The target is a metallo-beta-lactamase domain-containing protein from an unclassified member of the Chloroflexota, and the chain shown may be only one domain of it. The family is known for binding metal ions through a cluster of histidines and acids.

Target sequence: MSLAFRWLGVAGVELRVDGQRLAVDPFFTRPSLMGLINPVRPNAQLVAEKLPACEFVLVTHSHWDHIMDVPDVLRHTQATAIGSVNTCQLLRVLGVDDLQLKETQAGDKLSLGAF

The site is broad and mostly greasy. L3, F5, W7, V13, V17 and V24 offer hydrophobic surface, and the stretch from G107 to L112 offers backbone for pairing. Charge is scattered around this: D18, D25 and D65 are acidic, K50 and K109 basic, and H61, H63 and H66 form a histidine-rich corner.

The binder is a 74-residue minibinder built largely of strands.

Starting binder sequence: LKIEAELVKDEPDVAIWEVEITEGNLTVTFTFTYTFDEDGEVLSFVLRIEITEDGVTRIYEYVPQTEEWIDVNN

In silico complex, binder last:
Amino acid sequence: MSLAFRWLGVAGVELRVDGQRLAVDPFFTRPSLMGLINPVRPNAQLVAEKLPACEFVLVTHSHWDHIMDVPDVLRHTQATAIGSVNTCQLLRVLGVDDLQLKETQAGDKLSLGAF
Amino acid sequence: LKIEAELVKDEPDVAIWEVEITEGNLTVTFTFTYTFDEDGEVLSFVLRIEITEDGVTRIYEYVPQTEEWIDVNN
Repeated sequence: MSLAFRWLGVAGVELRVDGQRLAVDPFFTRPSLMGLINPVRPNAQLVAEKLPACEFVLVTHSHWDHIMDVPDVLRHTQATAIGSVNTCQLLRVLGVDDLQLKETQAGDKLSLGAF
Repeated sequence: LKIEAELVKDEPDVAIWEVEITEGNLTVTFTFTYTFDEDGEVLSFVLRIEITEDGVTRIYEYVPQTEEWIDVNN
């Protein structure tokens, strides 16, 4: 087994297990102290630079500041996002295709990368 | 090789997720623990890795400020 870990910033990490990539809470866009100059918006170029590819995205909670970049990650990578029902509903509202969402609930285990 | 993800706890004030990776006698478990204030903002974030090989367990915590894993075994 090969296992690699990469810190993505804030609370985001990348795990690579035998070439399969799982991103956890990929959050790259940062409000500035001068955030009143422009509304905070996802930065698609930054997302592509920091996470050019992944197969799975684990979205650990559904607060706005933490899921802001997830739709762009999913669009860019075509990854499957895993989250609670509430998180997945929020992602649907943000325009994420239901085919890229996998809902879970407390106590349920999901197998990743098993083919 | 097996990779499993689990939402361990999902409460208004705490969320816990585990990613467990198993191959043979090696088990690696990442635990992501979040706590939240009354407004839903993150109060704390803890990332731990537990590595068990041949019955021997090592536990490390990630320190984002230094980008290091520290030994937190008791």

In its modelled complex, binder I3, A5 and L7 pair through their backbones with target L112, L110 and G107. W17 lies against L58, T60 and I82, F32 sits between V13 and V24, and Y62 covers F5 and W7. The structures and the binding outcomes below are all computed from predicted interfaces; none has been measured. Each mutant is compared with the baseline, the best design so far.

## Mutant 1: L7V, F32K

On the matter of L7V with F32K, binding is predicted to suffer. L7, on the binder's first strand, touches target Q105 and A106 and pairs with G107, and V7 keeps all of this. F32, on strand 3, rests against V13 and V24. K32 leaves them for A11 and forms a salt bridge with D25. The likely cost is a charged side chain where an aromatic one covered greasy surface, though the two mutations are not separated. The baseline stays as it was.

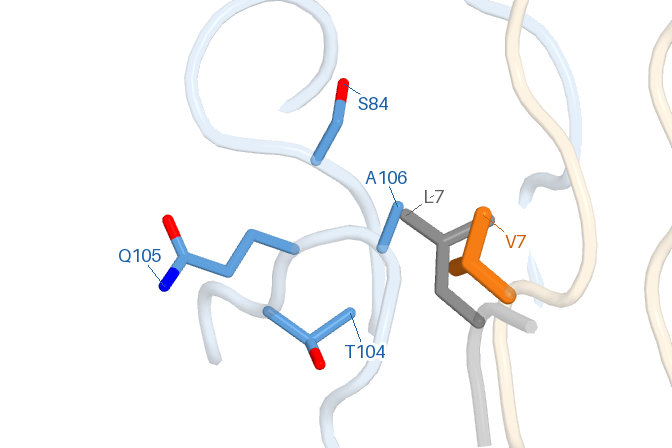
L7V on the binder beside target residues S84, T104, Q105 and A106, with the old side chain gray, the new one orange and the target's residues blue. In every panel, a dashed line is a polar contact in that particular model; the text counts only contacts that most of the models share.

## Mutant 2: Y62L, V63E

Y62L and V63E in the binder, when compared with the baseline, produce tighter predicted binding. Y62 ends strand 5 against target F5 and W7, and L62 keeps both contacts. V63, in the loop that follows, has no steady partner, while E63 just grazes W7. A plausible reading is that this greasy patch accepts a branched aliphatic side chain as readily as an aromatic one. The share of each mutation is unknown. Both are carried into the new baseline.

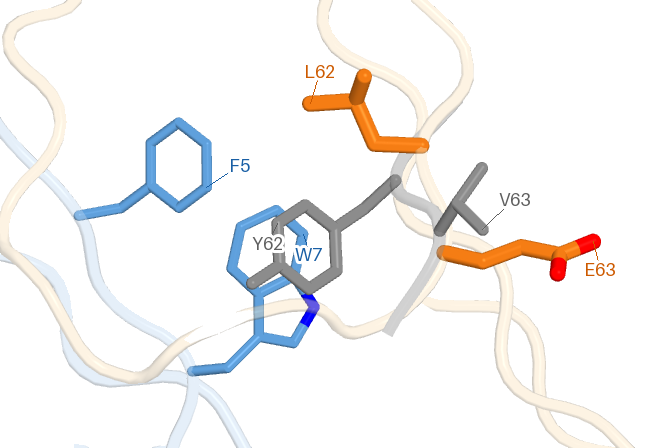
Y62L and V63E on the binder, near target residues F5 and W7.

## Mutant 3: E23P, F36L, E67Q

Consequence of E23P, F36L and E67Q: weakened binding, by prediction. On strand 2, E23 hydrogen-bonds to the backbone of target M1, and P23 only touches that residue. L36 still meets H61, as F36 did. In the loop near the binder's C-terminus, E67 forms a salt bridge with K50 and a hydrogen bond to the backbone of G9; Q67 has neither and leans on W7 instead. Neutral glutamine cannot answer the charge of K50, which may account for part of the loss. None of the three is kept.

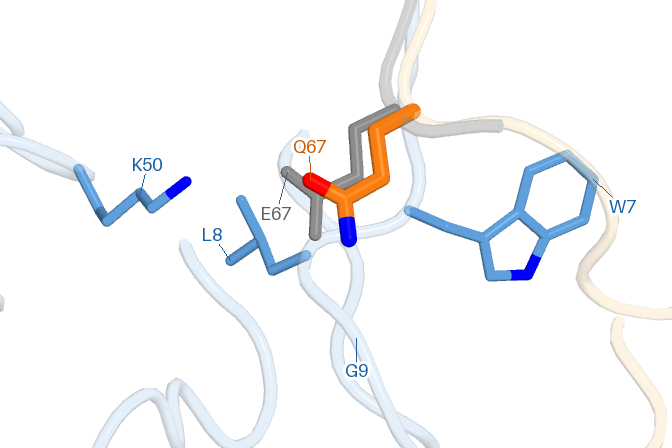
E67Q on the binder, near target residues W7, L8, G9 and K50.

## Mutant 4: F32E, I70T

Here is what F32E and I70T do to this binder: they lower its predicted affinity. F32 again starts out against target V13 and V24. E32 keeps only V24 and comes close to D25, an acid like itself. I70, in the C-terminal loop, pairs through its backbone with F5 and also covers its side chain, and T70 does the same. The poor match of an acid to a greasy, partly acidic spot is the likelier cause, but the pair was modelled together. The baseline is unchanged.

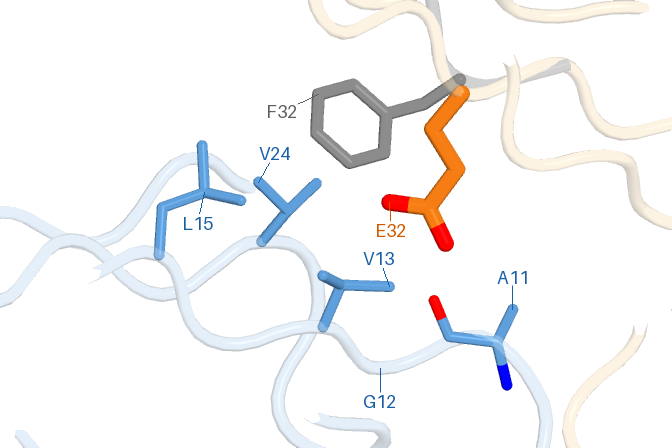
F32E on the binder, near target residues A11, G12, V13, L15 and V24.

## Mutant 5: E23V, P64T

Relative to the baseline, E23V and P64T weaken the predicted association with the target. V23 still touches target M1 but loses the hydrogen bond to its backbone, and it also removes a like-charge approach to D18. P64, in the loop after strand 5, lies against W7 and V10; T64 gives up that cover and makes a backbone hydrogen bond to W7. One inference is that lost hydrophobic cover at W7 outweighs the new bond. Neither mutation is carried forward.

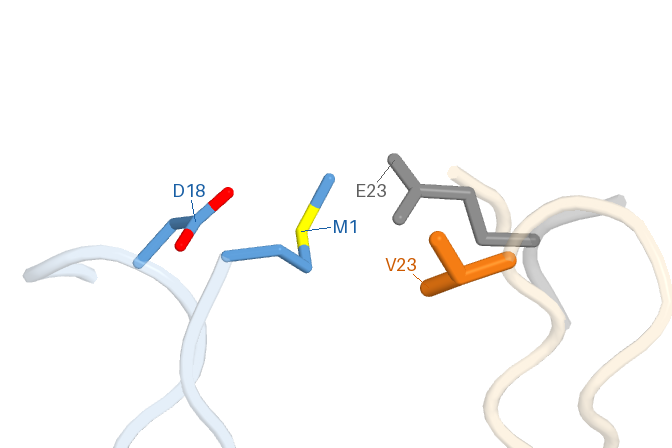
E23V on the binder, near target residues M1 and D18.

## Mutant 6: L7R, I21E, E63Q

On the matter of L7R, I21E and E63Q together, binding is predicted to suffer badly. In the baseline, L7 touches target Q105 and A106 and pairs with G107, I21 on strand 2 sits among M1, L3 and V17, and E63 grazes W7. The mutant gives no dependable modelled complex, so there are no new contacts to compare. Two buried greasy side chains have become charged ones, a probable reason for the large drop. The baseline stands.

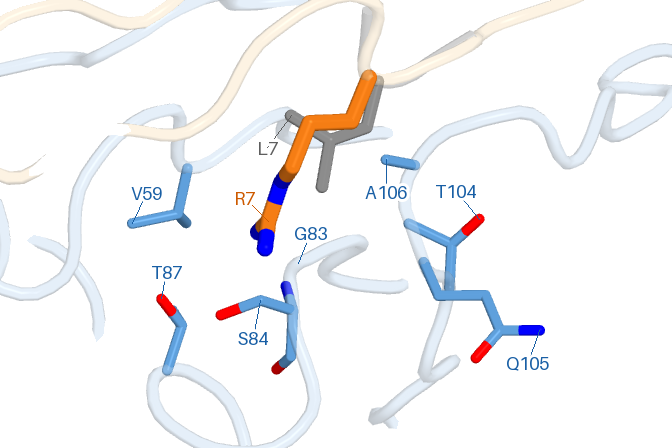
L7R on the binder, laid onto the earlier design's pose, near target residues V59, G83, S84, T87, T104, Q105 and A106.

## Mutant 7: E11S, Q65K

E11S and Q65K in the binder, when compared with the baseline, produce looser predicted binding. E11, late in strand 1, has no steady target partner, and neither does S11. Q65, in the loop after strand 5, only brushes target W7, and K65 does likewise. The contacts at the mutated positions therefore do not explain the result. Nearby, P64 loses V10 and E67 loses its hydrogen bond to the backbone of G9, but what causes those shifts is unclear. Both mutations are dropped.

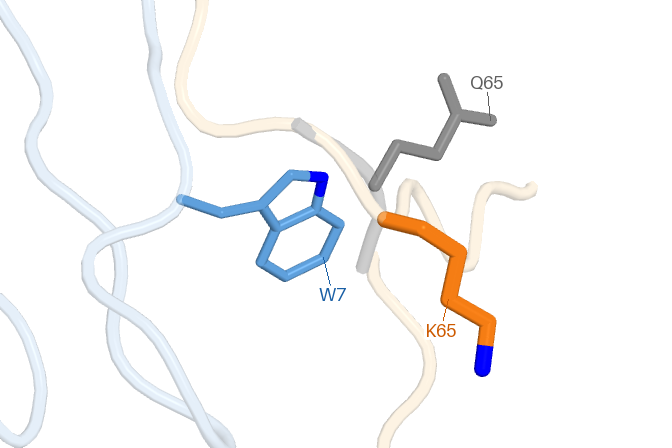
Q65K on the binder, near target residue W7.

## Mutant 8: L1M, F30M, Q65L

Consequence of L1M, F30M and Q65L: much weakened binding, by prediction. The binder's first residue, L1, touches target M1 and V17; its replacement by methionine keeps V17 and gains F115, including a backbone pairing. F30, on strand 3, covers L3, F5 and L15, whereas M30 reaches only L15. L65 brushes W7 as Q65 did. Losing a broad aromatic face over L3 and F5 is a reasonable suspect, although three mutations came at once. The baseline remains.

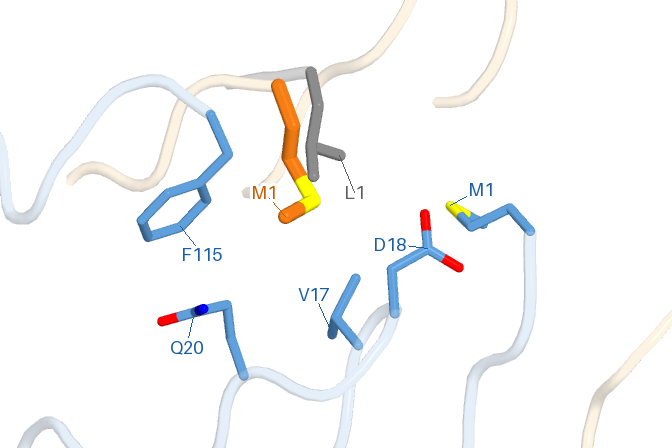
L1M on the binder, near target residues M1, V17, D18, Q20 and F115.

## Mutant 9: F45L, L62I, E63V

Here is what F45L, L62I and E63V do to this binder: they leave its predicted affinity about the same. F45, on strand 4, touches target W7, A11, G12 and V13, and L45 keeps only A11. I62 holds F5 but lets go of W7, and V63 has no steady partner. Side chains of similar greasy character may be close to interchangeable here, though the lost contacts alone would suggest a penalty. With no gain, the baseline is retained.

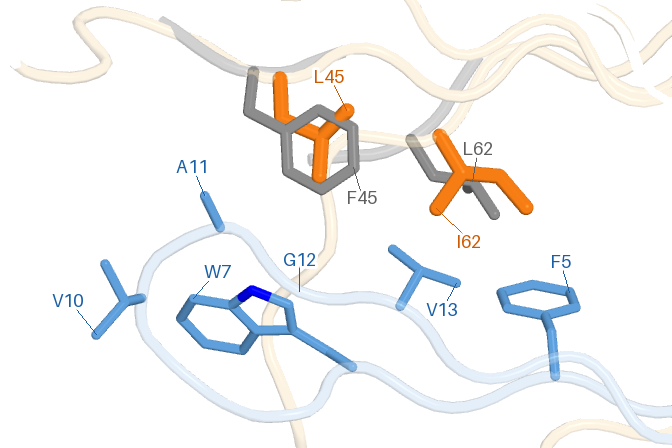
F45L and L62I on the binder, near target residues F5, W7, V10, A11, G12 and V13.

## Mutant 10: A15L, E68D

Relative to the baseline, A15L and E68D weaken the predicted association with the target. A15, at the start of strand 2, lightly meets target T60; L15 meets T60 more fully and adds H61. E68, in the C-terminal loop, skims F5 and R6, and D68 does too. More contact thus comes with a worse prediction. Y34 meanwhile loses its hydrogen bond to the backbone of A11, so the bulkier leucine may be crowding its neighbors. The mutations are not kept.

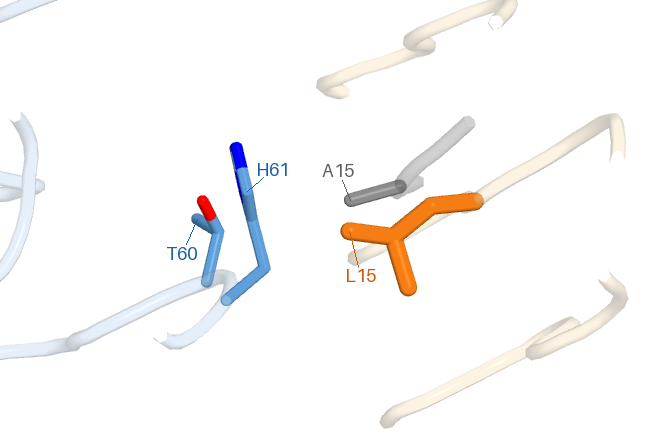
A15L on the binder, near target residues T60 and H61.

## Mutant 11: Y34W, D39E, Q65P

On the matter of Y34W, D39E and Q65P, binding is predicted to be essentially unaffected. Y34, on strand 3, hydrogen-bonds to the backbone of target A11 and touches T60. W34 keeps both and spreads onto V24 and D25. D39 makes a backbone hydrogen bond to H63 that E39 lacks, and P65 skims W7 just as Q65 did. Both aromatics seem to suit position 34, to judge by the contacts they share. The baseline carries on without these mutations.

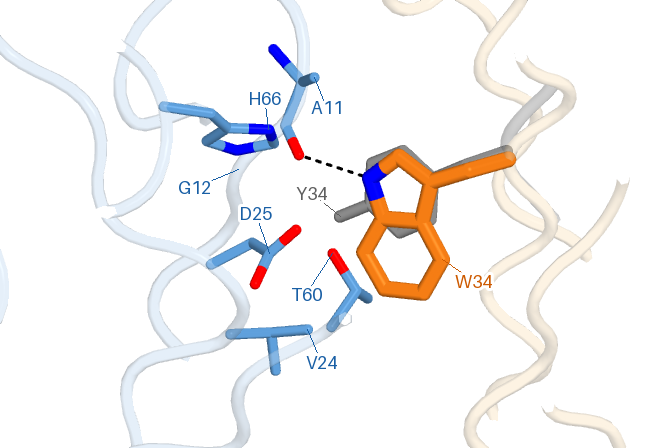
Y34W on the binder, near target residues A11, G12, V24, D25, T60 and H66.

## Mutant 12: L1S, L26E, D71E

L1S, L26E and D71E in the binder, when compared with the baseline, produce tighter predicted binding. L1 touches target M1 and V17; S1 gives these up for a hydrogen bond to D18. On strand 3, E26 rests on M1 as L26 did. In the C-terminal loop, E71 skims L3 and A4, as D71 did. The new bond suggests that a small polar side chain suits the acid at D18, but the gain belongs to the trio as modelled. All three mutations join the baseline.

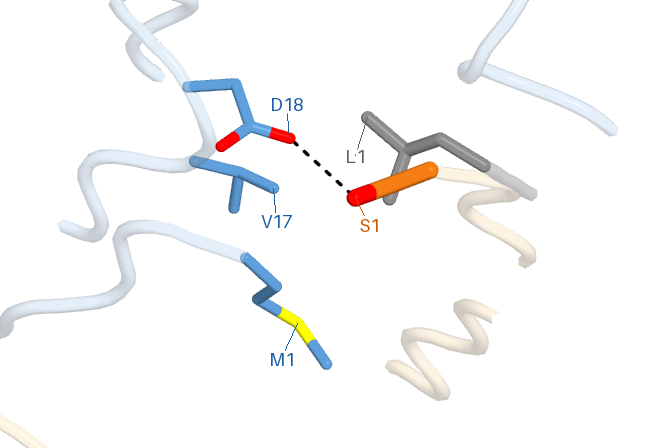
L1S on the binder, near target residues M1, V17 and D18.

## Mutant 13: E6M, F36E

Consequence of E6M and F36E: much weakened binding, by prediction. E6, on strand 1, hydrogen-bonds to the backbone of target G107 and lies beside K109. M6 stays beside both but loses the bond. F36, on strand 3, covers H61 and S62, while E36 moves to H63 and hydrogen-bonds to it. Uncharged methionine cannot complement K109, which may matter here; the new bond at position 36 does not rescue the pair. The baseline is kept.

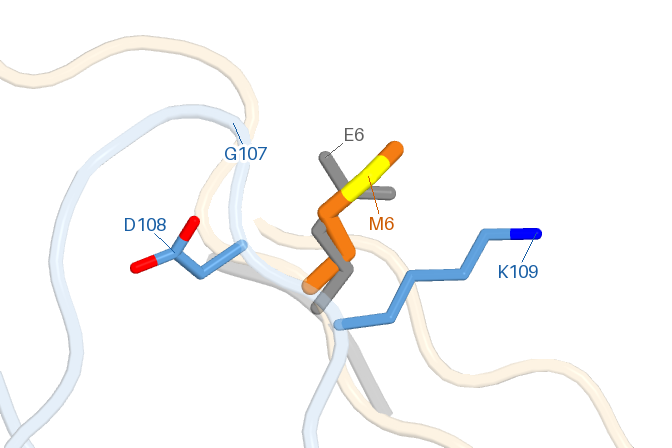
E6M on the binder, near target residues G107, D108 and K109.

## Mutant 14: E41L, P64V

Here is what E41L and P64V do to this binder: they lower its predicted affinity sharply. E41, in the loop before strand 4, touches target H63 and H66 and hydrogen-bonds to H66, despite sitting near the acid D65. L41 only skims D65. P64 covers W7, and V64 merely grazes V10. L62 also loses F5 and W7, and E67 loses its salt bridge with K50. Leucine cannot replace the polar link to the histidines, one likely factor among several. Neither mutation survives.

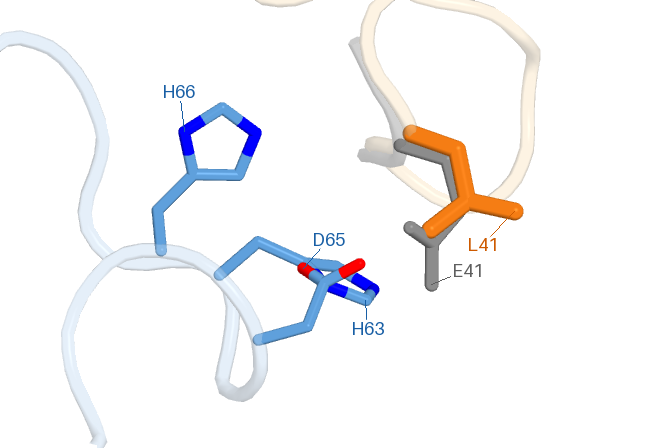
E41L on the binder, near target residues H63, D65 and H66.

## Mutant 15: V28Y, F36S, E41H

Relative to the baseline, V28Y, F36S and E41H greatly weaken the predicted association with the target. On strand 3, V28 touches target L3, and Y28 touches both L3 and M1. S36 only skims H61, where F36 covered H61 and S62. H41 grazes H63 and loses the hydrogen bond to H66. Serine is probably too small and polar to fill the place of F36, but the three effects cannot be separated. The baseline holds.

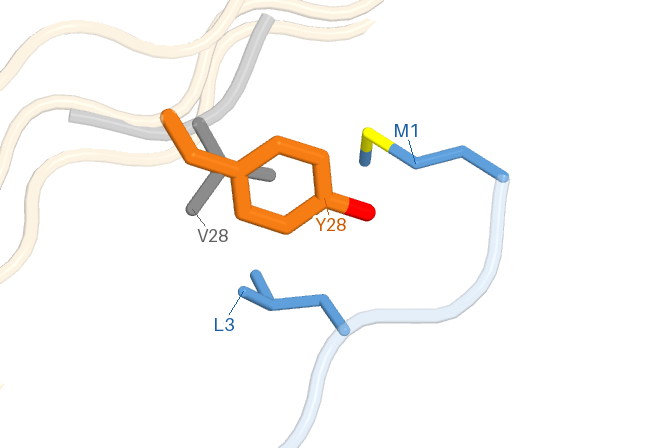
V28Y on the binder, near target residues M1 and L3.

## Mutant 16: F45L, T66S

On the matter of F45L with T66S, binding is predicted to improve. F45 touches target W7, A11 and V13 in this baseline, and L45 keeps the first two. T66, in the C-terminal loop, skims W7, and S66 does the same. Leucine apparently remains greasy enough for W7 and A11, yet the contacts show no clear source for the gain, and the mutations are not tested apart. Both enter the new baseline.

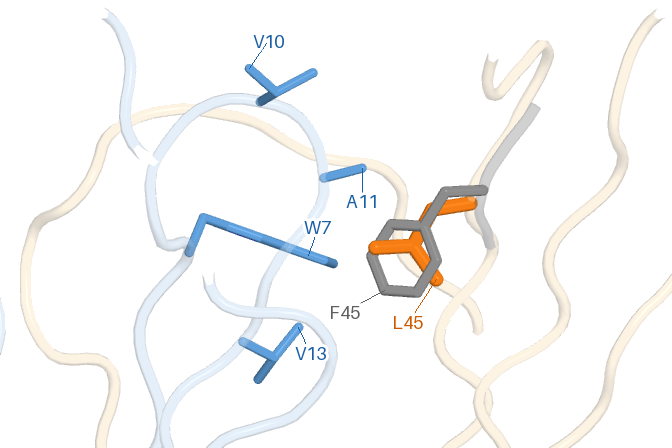
F45L on the binder, near target residues W7, V10, A11 and V13.

## Mutant 17: E23P, E68D

E23P and E68D in the binder, when compared with the baseline, produce looser predicted binding. E23 touches target M1 and sits near the acid D18; P23 also touches M1. D68 skims F5 and R6, exactly as E68 did. The one contact lost is that of E26 with M1. Proline is a poor fit within a strand, which may disturb this edge, but the contacts offer little direct explanation. The baseline does not change.

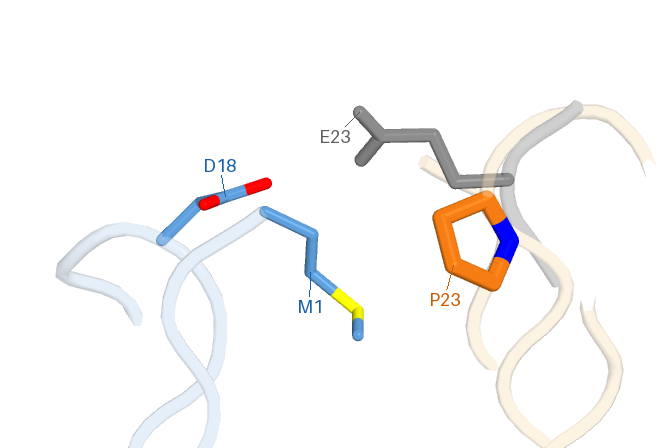
E23P on the binder, near target residues M1 and D18.

## Mutant 18: E67K, V72T

Consequence of E67K and V72T: much weakened binding, by prediction. E67 leans on target W7, hydrogen-bonds to the backbone of G9 and forms a salt bridge with K50. K67 keeps only W7. V72, near the binder's C-terminus, pairs with L3 through its backbone and covers L3 and F5; T72 keeps the pairing but not the cover. Setting one lysine near another is an evident mismatch, although V72T may share the blame. Neither mutation is carried forward.

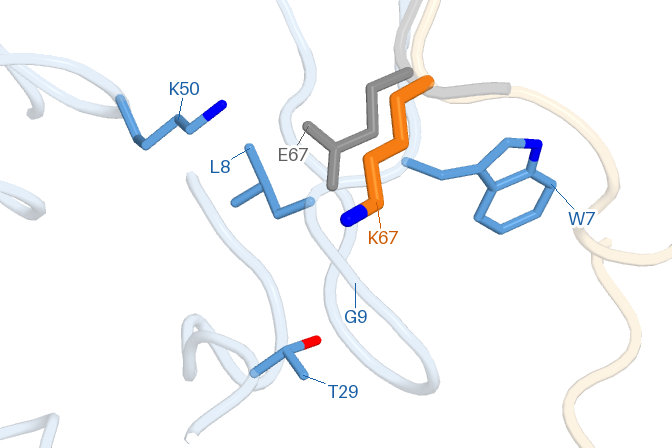
E67K on the binder, near target residues W7, L8, G9, T29 and K50.

## The final design

The overall best is the baseline that emerged from F45L with T66S. It differs from the start by L1S, L26E, F45L, Y62L, V63E, T66S and D71E, and it is predicted to bind far better than the starting design.

Final binder sequence: SKIEAELVKDEPDVAIWEVEITEGNETVTFTFTYTFDEDGEVLSLVLRIEITEDGVTRIYELEPQSEEWIEVNN

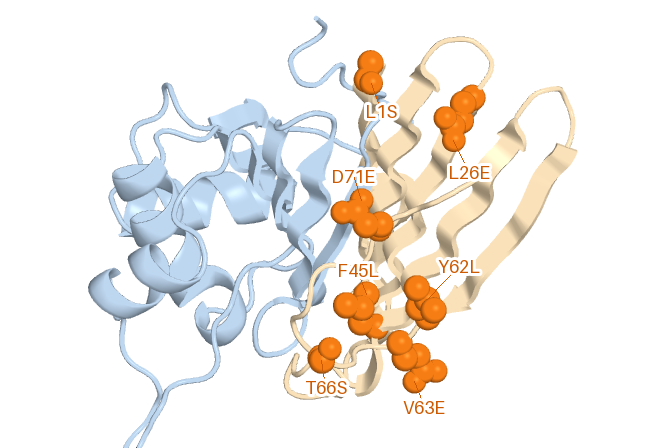
The whole final complex, with the target pale blue, the binder pale orange and the side chains that differ from the start shown as orange spheres.

## What this target wants from a binder

The predictions favor a greasy core framed by a few well-placed acids. Against target L3, F5, W7, V13 and V24, binder positions 30, 32, 45, 62, 64 and 72 carry hydrophobic side chains. Position 32 looks best left aromatic, since both lysine and glutamate there accompany losses. Positions 45 and 62 accept leucine, and P64 is worth keeping over W7. L7 and I21 are best kept greasy, and position 34 takes tyrosine or tryptophan.

Acids appear useful at position 67, facing K50, and at position 6, beside K109. Position 67 has the steadier support, since glutamine and lysine both remove its salt bridge and both accompany losses. E41 near the histidines and E23 near M1 also seem worth keeping, although each lies close to a target acid and was only ever changed alongside other residues. At position 1, serine meets D18 and appears in a favored trio.

What to avoid follows from this: charge in the greasy patches, a lysine facing K50, and a small or acidic side chain in place of F36. Extra contact is no guarantee either, as A15L and V28Y both gain it within mutants predicted to be worse. Because every mutant combines mutations, these remain leanings of the model, to be tested one position at a time.